The target is the bacterial imidazole glycerol phosphate synthase subunit HisH.

Target sequence: MIGIIDCGGANLKSLTYALERIKLKYRISKVWSDLSNSRALILPGVSAAGNVMSNIRKLALEDRIRDFNKPVLGICVGMQVLYEHSDEENKTCLGLIPGVVKKFSNPKLVIPHMGWNMVNFLTSEFEDCSGHFYFANSYHAPIDTYSLGYSEYGERFSAFVKQNNFYGVQFHPEKSSKLGEKFLKKFFEMA

Starting minibinder sequence: QSSESFKEKMRMKFFQPISELIDELRQYRWKRNGGDDDDDDDDEDEEIMKLHEAFKELLQLLLR

Predicted starting complex, target first:
């Protein structure tokens, strides 16, 4: 059973539809006792990093997430809050992945980075998932040792990341059609 | 609020409901087929990408 952390402000239908289509069992909750026995967690986010962090703190989930020792997958802003800091409203985040989430700075780029873009996976386990995924982000994580996949939008940035048991994707696999479902299925088979 | 900040906001407001509509249509099609995965799924991905690019072009015209 996969736990989905309900941080508030997110429409979870795309995610629950995708999990239903790949026949994975899930539970959505704001309460740790409902999530603590999950074999993996999903931390979704479509709002600003500060809003996600504020909701996690209000729900008393911050240390629970940090101390969870099974896989955690942050999606989009959920990935970004795994970092030490986000330049989006200058917010301190969970600090589980070293580094800073930054806005795309090239003035010629259309912001947000929105639409389908190539993801190149760097590990053999996910190499056959390389292809186009749906993005909707103004902020990104630079390439570093945590990067397991990258995309390009004026510059390379991390599309898939891992630090210890904390994973993140900048794209929305739940909105990326069959390739997104293939990614989710493979990810949770490895969990 | 600058002109670029307004355009960023409008792009997000324009595409969020379109993405949700596409997801509802995909779920409807999936349920209509009895939850069966169909081998023409690669064509669906290409179709969705083309549709999204068409809406992106429309939005660029509206924001000119």
């Amino acid at each position: 059973m996969i736990g989905i952390i309900d941080c508030g402000g997110a429409n979870l239908k795309s995610l629950t539809y995708a999990l239903e289509r790949i026949k994975l069992k899930y539970r959505i909750s704001k309460v740790w006792s409902d999530l603590s026995n999950s074999r993996a967690l999903i931390l979704p986010g479509v709002s600003a990093a500060g809003n996600v962090m504020s909701n996690i703190r209000k729900l008393a989930l911050e240390d629970r997430i940090r101390d969870f020792n099974k896989p955690v997958l942050g999606i989009c802003v959920g990935m970004q809050v795994l970092y030490e800091h986000s330049d989006e409203e200058n917010k301190t985040c969970l600090g589980l992945i070293p580094g800073v989430v930054k806005k795309f700075s090239n003035p010629k780029l259309v912001i947000p980075h929105m639409g389908w873009n190539m993801v190149n996976f760097l590990t053999s386990e996910f190499e056959d998932c390389s292809g186009h995924f749906y993005f909707a982000n103004s902020y990104h994580a630079p390439i570093d040792t945590y990067s397991l996949g990258y995309s390009e939008y004026g510059e390379r940035f991390s599309a898939f990341v891992k630090q210890n048991n904390f994973y993140g994707v900048q794209f929305h696999p739940e909105k990326s059609s069959k390739l997104g479902e293939k990614f989710l299925k493979k990810f949770f088979e490895m969990a | 609020q600058s002109s670029e900040s307004f355009k960023e906001k409008m792009r997000m407001k324009f595409f969020q409901p379109i993405s949700e509509l596409i997801d509802e249509l995909r779920q409807y099609r999936w349920k209509r087929n009895g939850g069966d995965d169909d081998d023409d799924d690669d064509d669906e991905d290409e179709e969705i990408m083309k549709l999204h690019e068409a809406f992106k072009e429309l939005l660029q015209l509206l924001l000119r």

Nothing here was measured: every structure and every effect on binding is a computed prediction.

## Variant 1: D37E and D41P

D37E with D41P appeared to leave predicted binding essentially unchanged. Both aspartates sat in the binder's loop and formed salt bridges with target K178. E37 only grazed target R21 and I22, while P41 reached K178 through a backbone hydrogen bond. Those loop salt bridges therefore seemed dispensable. The starting design remained the running best.

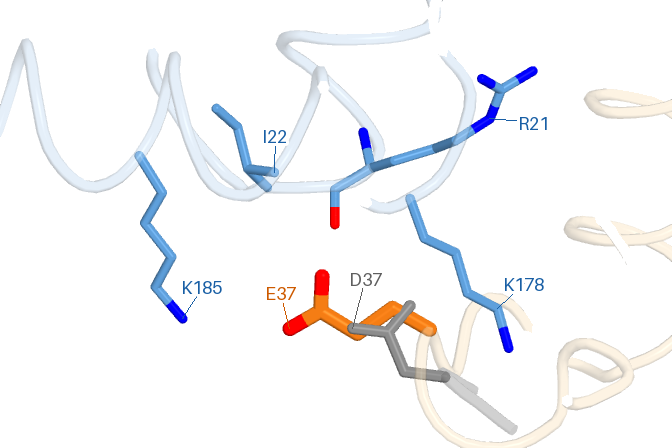
D37E near target R21, I22 and K178, with the old side chain in gray, the new one in orange and target residues in blue. These views use one predicted model apiece and draw its polar contacts as dashes; the discussion ignores those that don't recur across predictions.

## Variant 2: R11V and E44K

For R11V with E44K, modelled binding moved neither up nor down. In the binder's first helix, R11 had rested against target V110 and P112 and hydrogen-bonded to the I111 backbone. Valine gave up that bond but kept the nonpolar contacts and added target M114, perhaps an even trade. Position 44, in the second helix, had no lasting target contact with either charge. Neither mutation was kept.

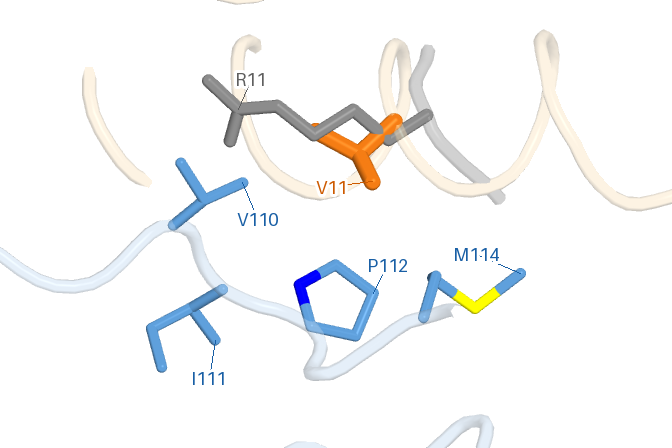
R11V beside target V110, I111, P112 and M114.

## Variant 3: E24R and D37E

The predicted outcome of E24R with D37E was no real change. Binder E24, in the first helix, had formed a salt bridge with target K13 and a hydrogen bond with Y17, whereas arginine merely brushed Y17. E37 lost the salt bridge to target K178. Binder F15 gained contact with target G115 and Y134, which may have compensated. The running best stood.

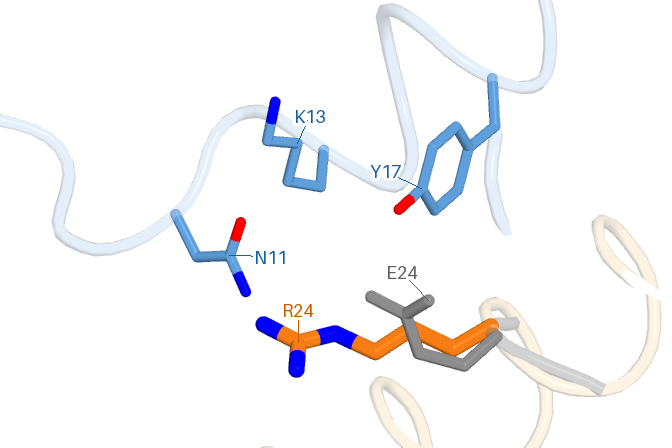
E24R with target N11, K13 and Y17.

## Variant 4: E20D and Q27F

With E20D and Q27F, predicted affinity increased over the running best. In the binder's first helix, the shorter D20 kept the hydrogen bond to target N11 and added a salt bridge to K175. F27 surrendered glutamine's hydrogen bonds to target E20 and R21 and lay against target Y17 and E20, a helical surface plausibly suited to a flat ring. Either change could have produced the gain, and both were carried forward.

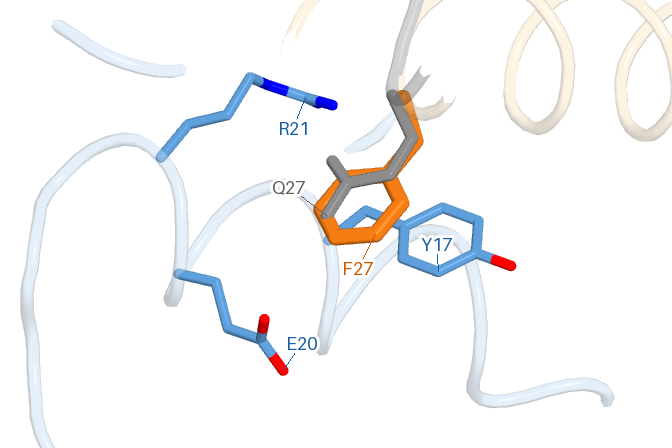
Q27F against target Y17, E20 and R21.

## Variant 5: F15R and W30L

F15R with W30L appeared to impair predicted binding severely, and no reliable complex emerged. Binder F15 had covered target M114, G115 and Y134, while W30, further along the same helix, had leaned on target E20 and R21. Putting a charge on a largely nonpolar patch could be costly, as could shrinking the tryptophan, but the two could not be separated. Both were discarded.

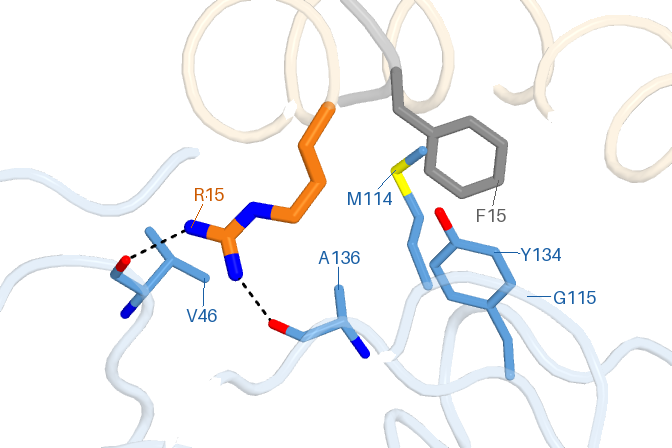
F15R with target M114, G115, Y134 and A136.

## Variant 6: E8K and D23K

For E8K with D23K, computed binding went sharply downward, leaving no trustworthy placement of the binder. Both first-helix acids had been paired with target lysines, E8 with K103 and D23 with K175, and D23 had also hydrogen-bonded to target S14. Reversing these charges presumably turned attraction into repulsion at one or both sites. The running best was unchanged.

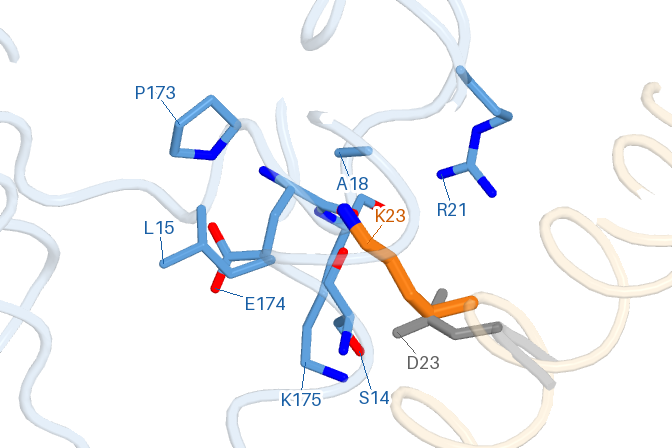
D23K laid onto the earlier design's pose, near target S14, E174 and K175.

## Variant 7: F15M and D23Q

The outcome of F15M with D23Q was a large predicted improvement. Binder M15 touched only target M114, letting go of G115 and Y134. Binder Q23 lay against target S14 and K175 without the aspartate's hydrogen bond or salt bridge. Elsewhere, binder M12 reached target M114, and H52 hydrogen-bonded to target Y134.

The flexible methionine or the neutral amide may have let the helices settle better, but the contacts did not readily explain so large a gain. This variant became the running best.

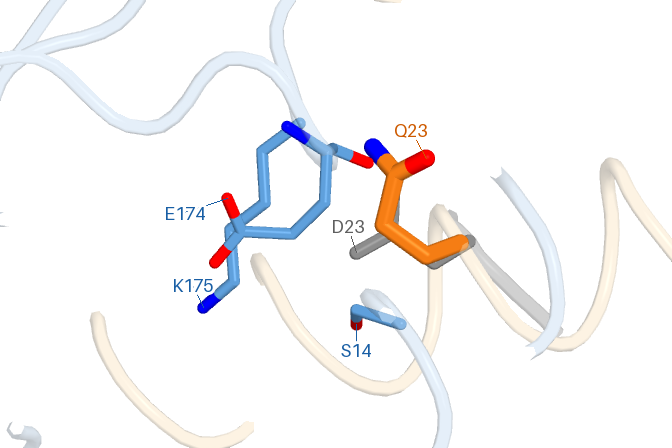
D23Q beside target S14, E174 and K175.

## Variant 8: F27I and K56F

With F27I and K56F, modelled affinity fell far below the running best. Binder I27 still met target Y17 but exchanged E20 for K13. In the binder's second helix, K56 had hydrogen-bonded to the backbone of target M114; phenylalanine could touch that residue but had no side-chain donor to offer. Losing either the ring at 27 or the bond at 56 might account for the drop. Neither mutation was retained.

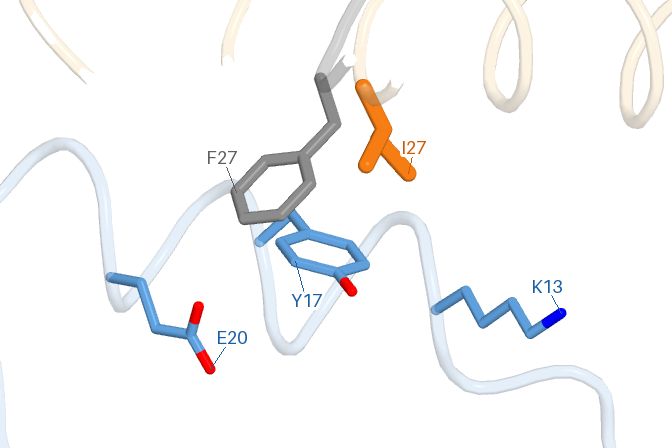
F27I with target K13, Y17 and E20.

## Variant 9: E8Q and E53R

E8Q with E53R appeared to have little effect on predicted binding. Binder Q8 replaced the salt bridge to target K103 with a hydrogen bond and stayed against I111, though it lost the bond to S138. A neutral polar partner for K103 thus seemed sufficient. Second-helix E53 had scarcely reached target G115, and arginine found no stable partner. The running best stayed.

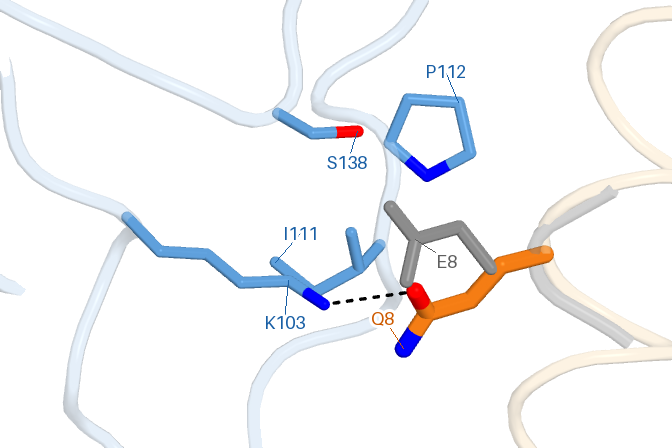
E8Q among target K103, I111, P112 and S138.

## Variant 10: M15F and E24Y

For M15F with E24Y, the predicted direction of binding was downward. Restoring binder F15 recovered contact with target G115 and Y134, while Y24 rested on target Y17 as the glutamate had. However, binder M12 lost target M114, and the hydrogen bonds from binder E8 to target S138 and binder S19 to target K175 disappeared. The ring at 15 may have displaced its neighbours, though Y24 could also have contributed. Both were dropped.

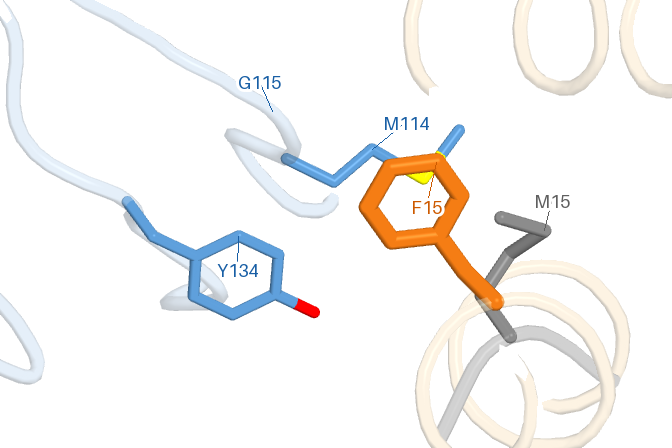
M15F against target M114, G115 and Y134.

## Variant 11: M12Y and I48K

The outcome of M12Y with I48K was an improvement in modelled binding. In the binder's first helix, Y12 preserved methionine's contacts with target P112 and M114, gave up A136, and hydrogen-bonded to the side chain and backbone of S138. Tyrosine seemed well matched to a nonpolar site with a polar rim. In the second helix, K48 abandoned isoleucine's contact with target W116. The contacts pointed toward Y12 without isolating it, and both mutations entered the running best.

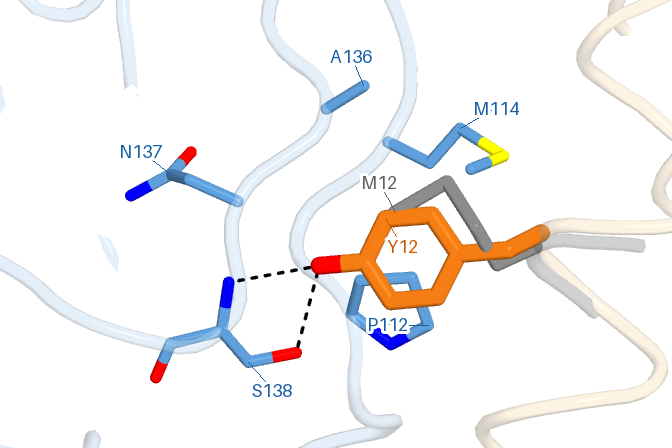
M12Y with target P112, M114, A136 and S138.

## Variant 12: S19T and Y28Q

With S19T and Y28Q, predicted affinity decreased drastically, and the binder had no dependable docking position. Binder S19 had sat against target Y134 and hydrogen-bonded to K175, so threonine's extra methyl may have crowded a tight spot. Binder Y28, also in the first helix, had no persistent target contact but might have supported the binder's own fold. The cause remained unresolved, and neither was kept.

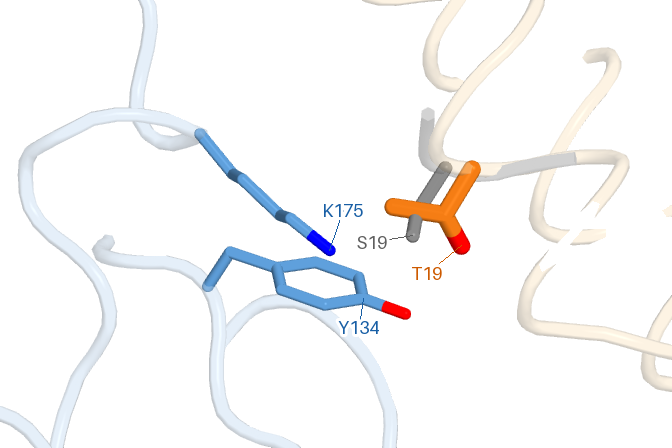
S19T laid onto the earlier design's pose, beside target Y134 and K175.

## Variant 13: Q16M and D40N

Q16M with D40N appeared to make no appreciable difference to computed binding. In the binder's first helix, Q16 had only skimmed target K175, and methionine instead settled against target A136, a nonpolar contact that seemingly added little. Loop position 40 made no sustained target contact as either acid or amide. The running best held.

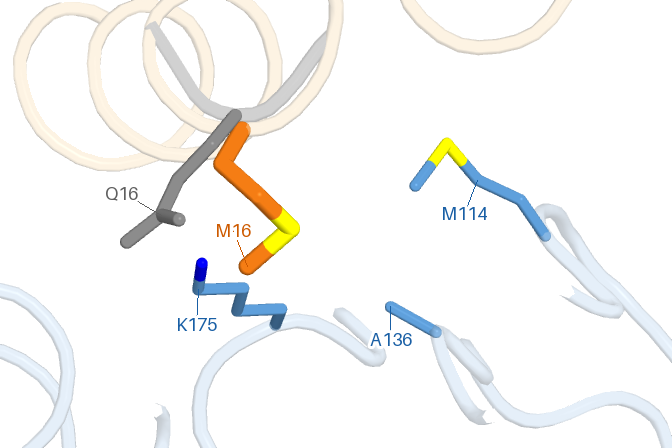
Q16M near target M114, A136 and K175.

## Variant 14: Y12F and L58K

For Y12F with L58K, predicted binding stayed level. Without the hydroxyl, binder F12 lost the hydrogen bonds to target S138, but it kept P112 and M114 and picked up A136. This suggested that the ring could serve without those bonds. Second-helix position 58 had no regular contact with the target before or after. Neither mutation was adopted.

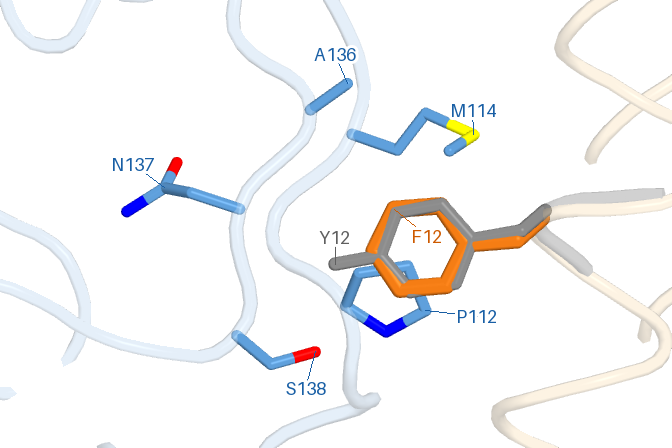
Y12F with target P112, M114, A136 and S138.

## Variant 15: Y12W and K56I

The outcome of Y12W with K56I was a heavy loss in predicted binding. Binder W12 spread across target P112, M114, A136 and N137, keeping a hydrogen bond to S138 but not the one to its backbone. Binder I56 no longer engaged target M114. The indole may have been too bulky, but this was also the second steep fall to accompany removal of K56, hinting that its backbone hydrogen bond mattered. Both were rejected.

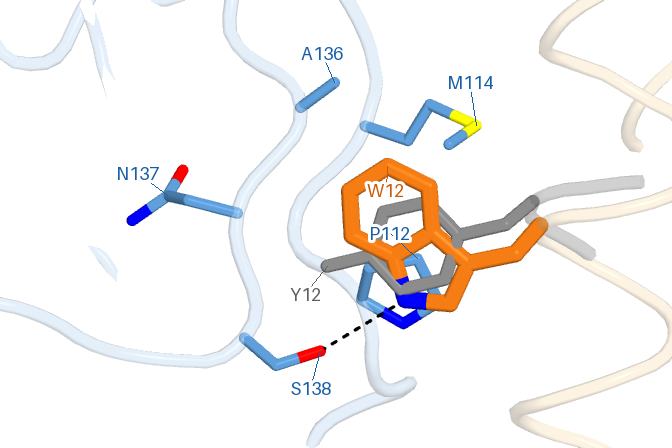
Y12W among target P112, M114, A136, N137 and S138.

## Variant 16: E8Q and R26L

With E8Q and R26L, computed affinity dropped far beneath the running best. Binder Q8 again hydrogen-bonded to target K103. First-helix R26, despite lying near the like-charged target R21, had rested on target S177 and formed a salt bridge with E181; leucine held neither contact. Because E8Q had been tolerated in variant 9, losing the arginine was the likelier cause. The running best was retained.

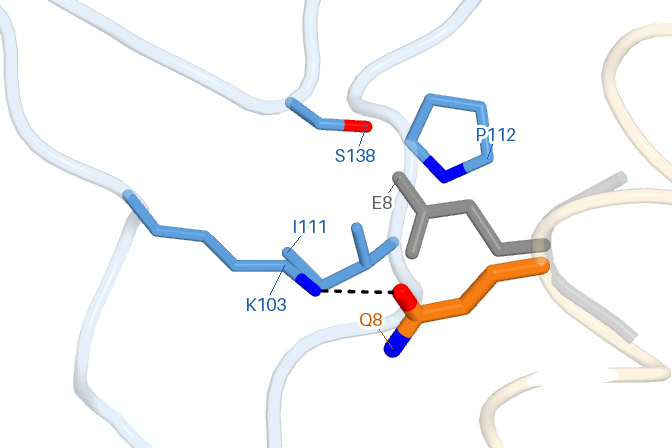
E8Q beside target K103, I111, P112 and S138.

## Variant 17: F27L and M49L

F27L with M49L appeared to weaken predicted binding greatly. Binder L27 kept target Y17 but no longer reached target E20, while second-helix L49 contacted target W116 as methionine had. Like isoleucine earlier, leucine may have been a poor substitute for the ring's broad face, although neither was tested alone. Neither mutation was carried forward.

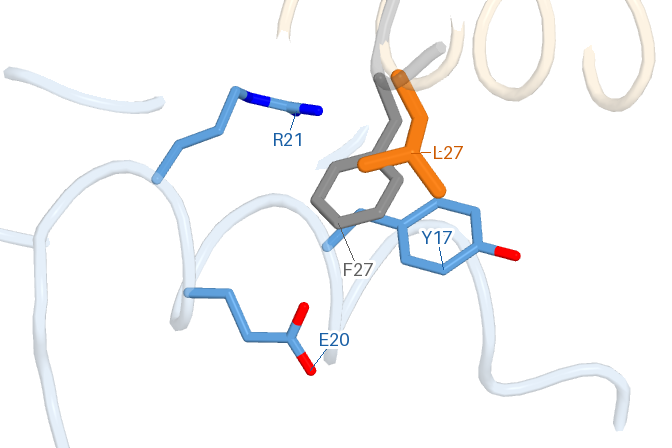
F27L against target Y17, E20 and R21.

## What the predictions favor

The overall best was variant 11, carrying M12Y, F15M, E20D, D23Q, Q27F and I48K. It had a confidently modelled interface and was predicted to bind far better than the starting design.

Final sequence: QSSESFKEKMRYKFMQPISDLIQELRFYRWKRNGGDDDDDDDDEDEEKMKLHEAFKELLQLLLR

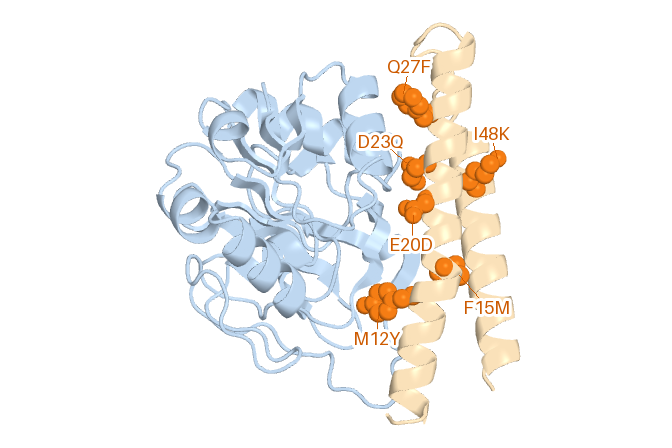
The whole final complex, with the target in pale blue, the binder in pale orange and side chains that differ from the start as orange spheres.

Because mutations came in pairs, individual preferences remained inferences. Around target P112 and M114, the predictions favored tyrosine or phenylalanine at binder position 12, methionine at 15, and a lysine at 56 to bond with the M114 backbone. Binder M49 and H52 covered target W116, with H52 also bonding to Y134. Around target K175, they favored a small serine at binder position 19, aspartate at 20 and glutamine at 23. Further along, they favored phenylalanine at 27 against target Y17 and E20, tryptophan at 30 against target R21, and arginine at 26 paired with target E181. Binder position 8 accepted an acid or an amide facing target K103, and the loop tolerated several changes.

The modelled losses argued against positive charge at binder positions 8, 15 and 23, branched aliphatic residues at 26, 27 and 30, nonpolar replacements for K56, and possibly extra bulk at 12 and 19.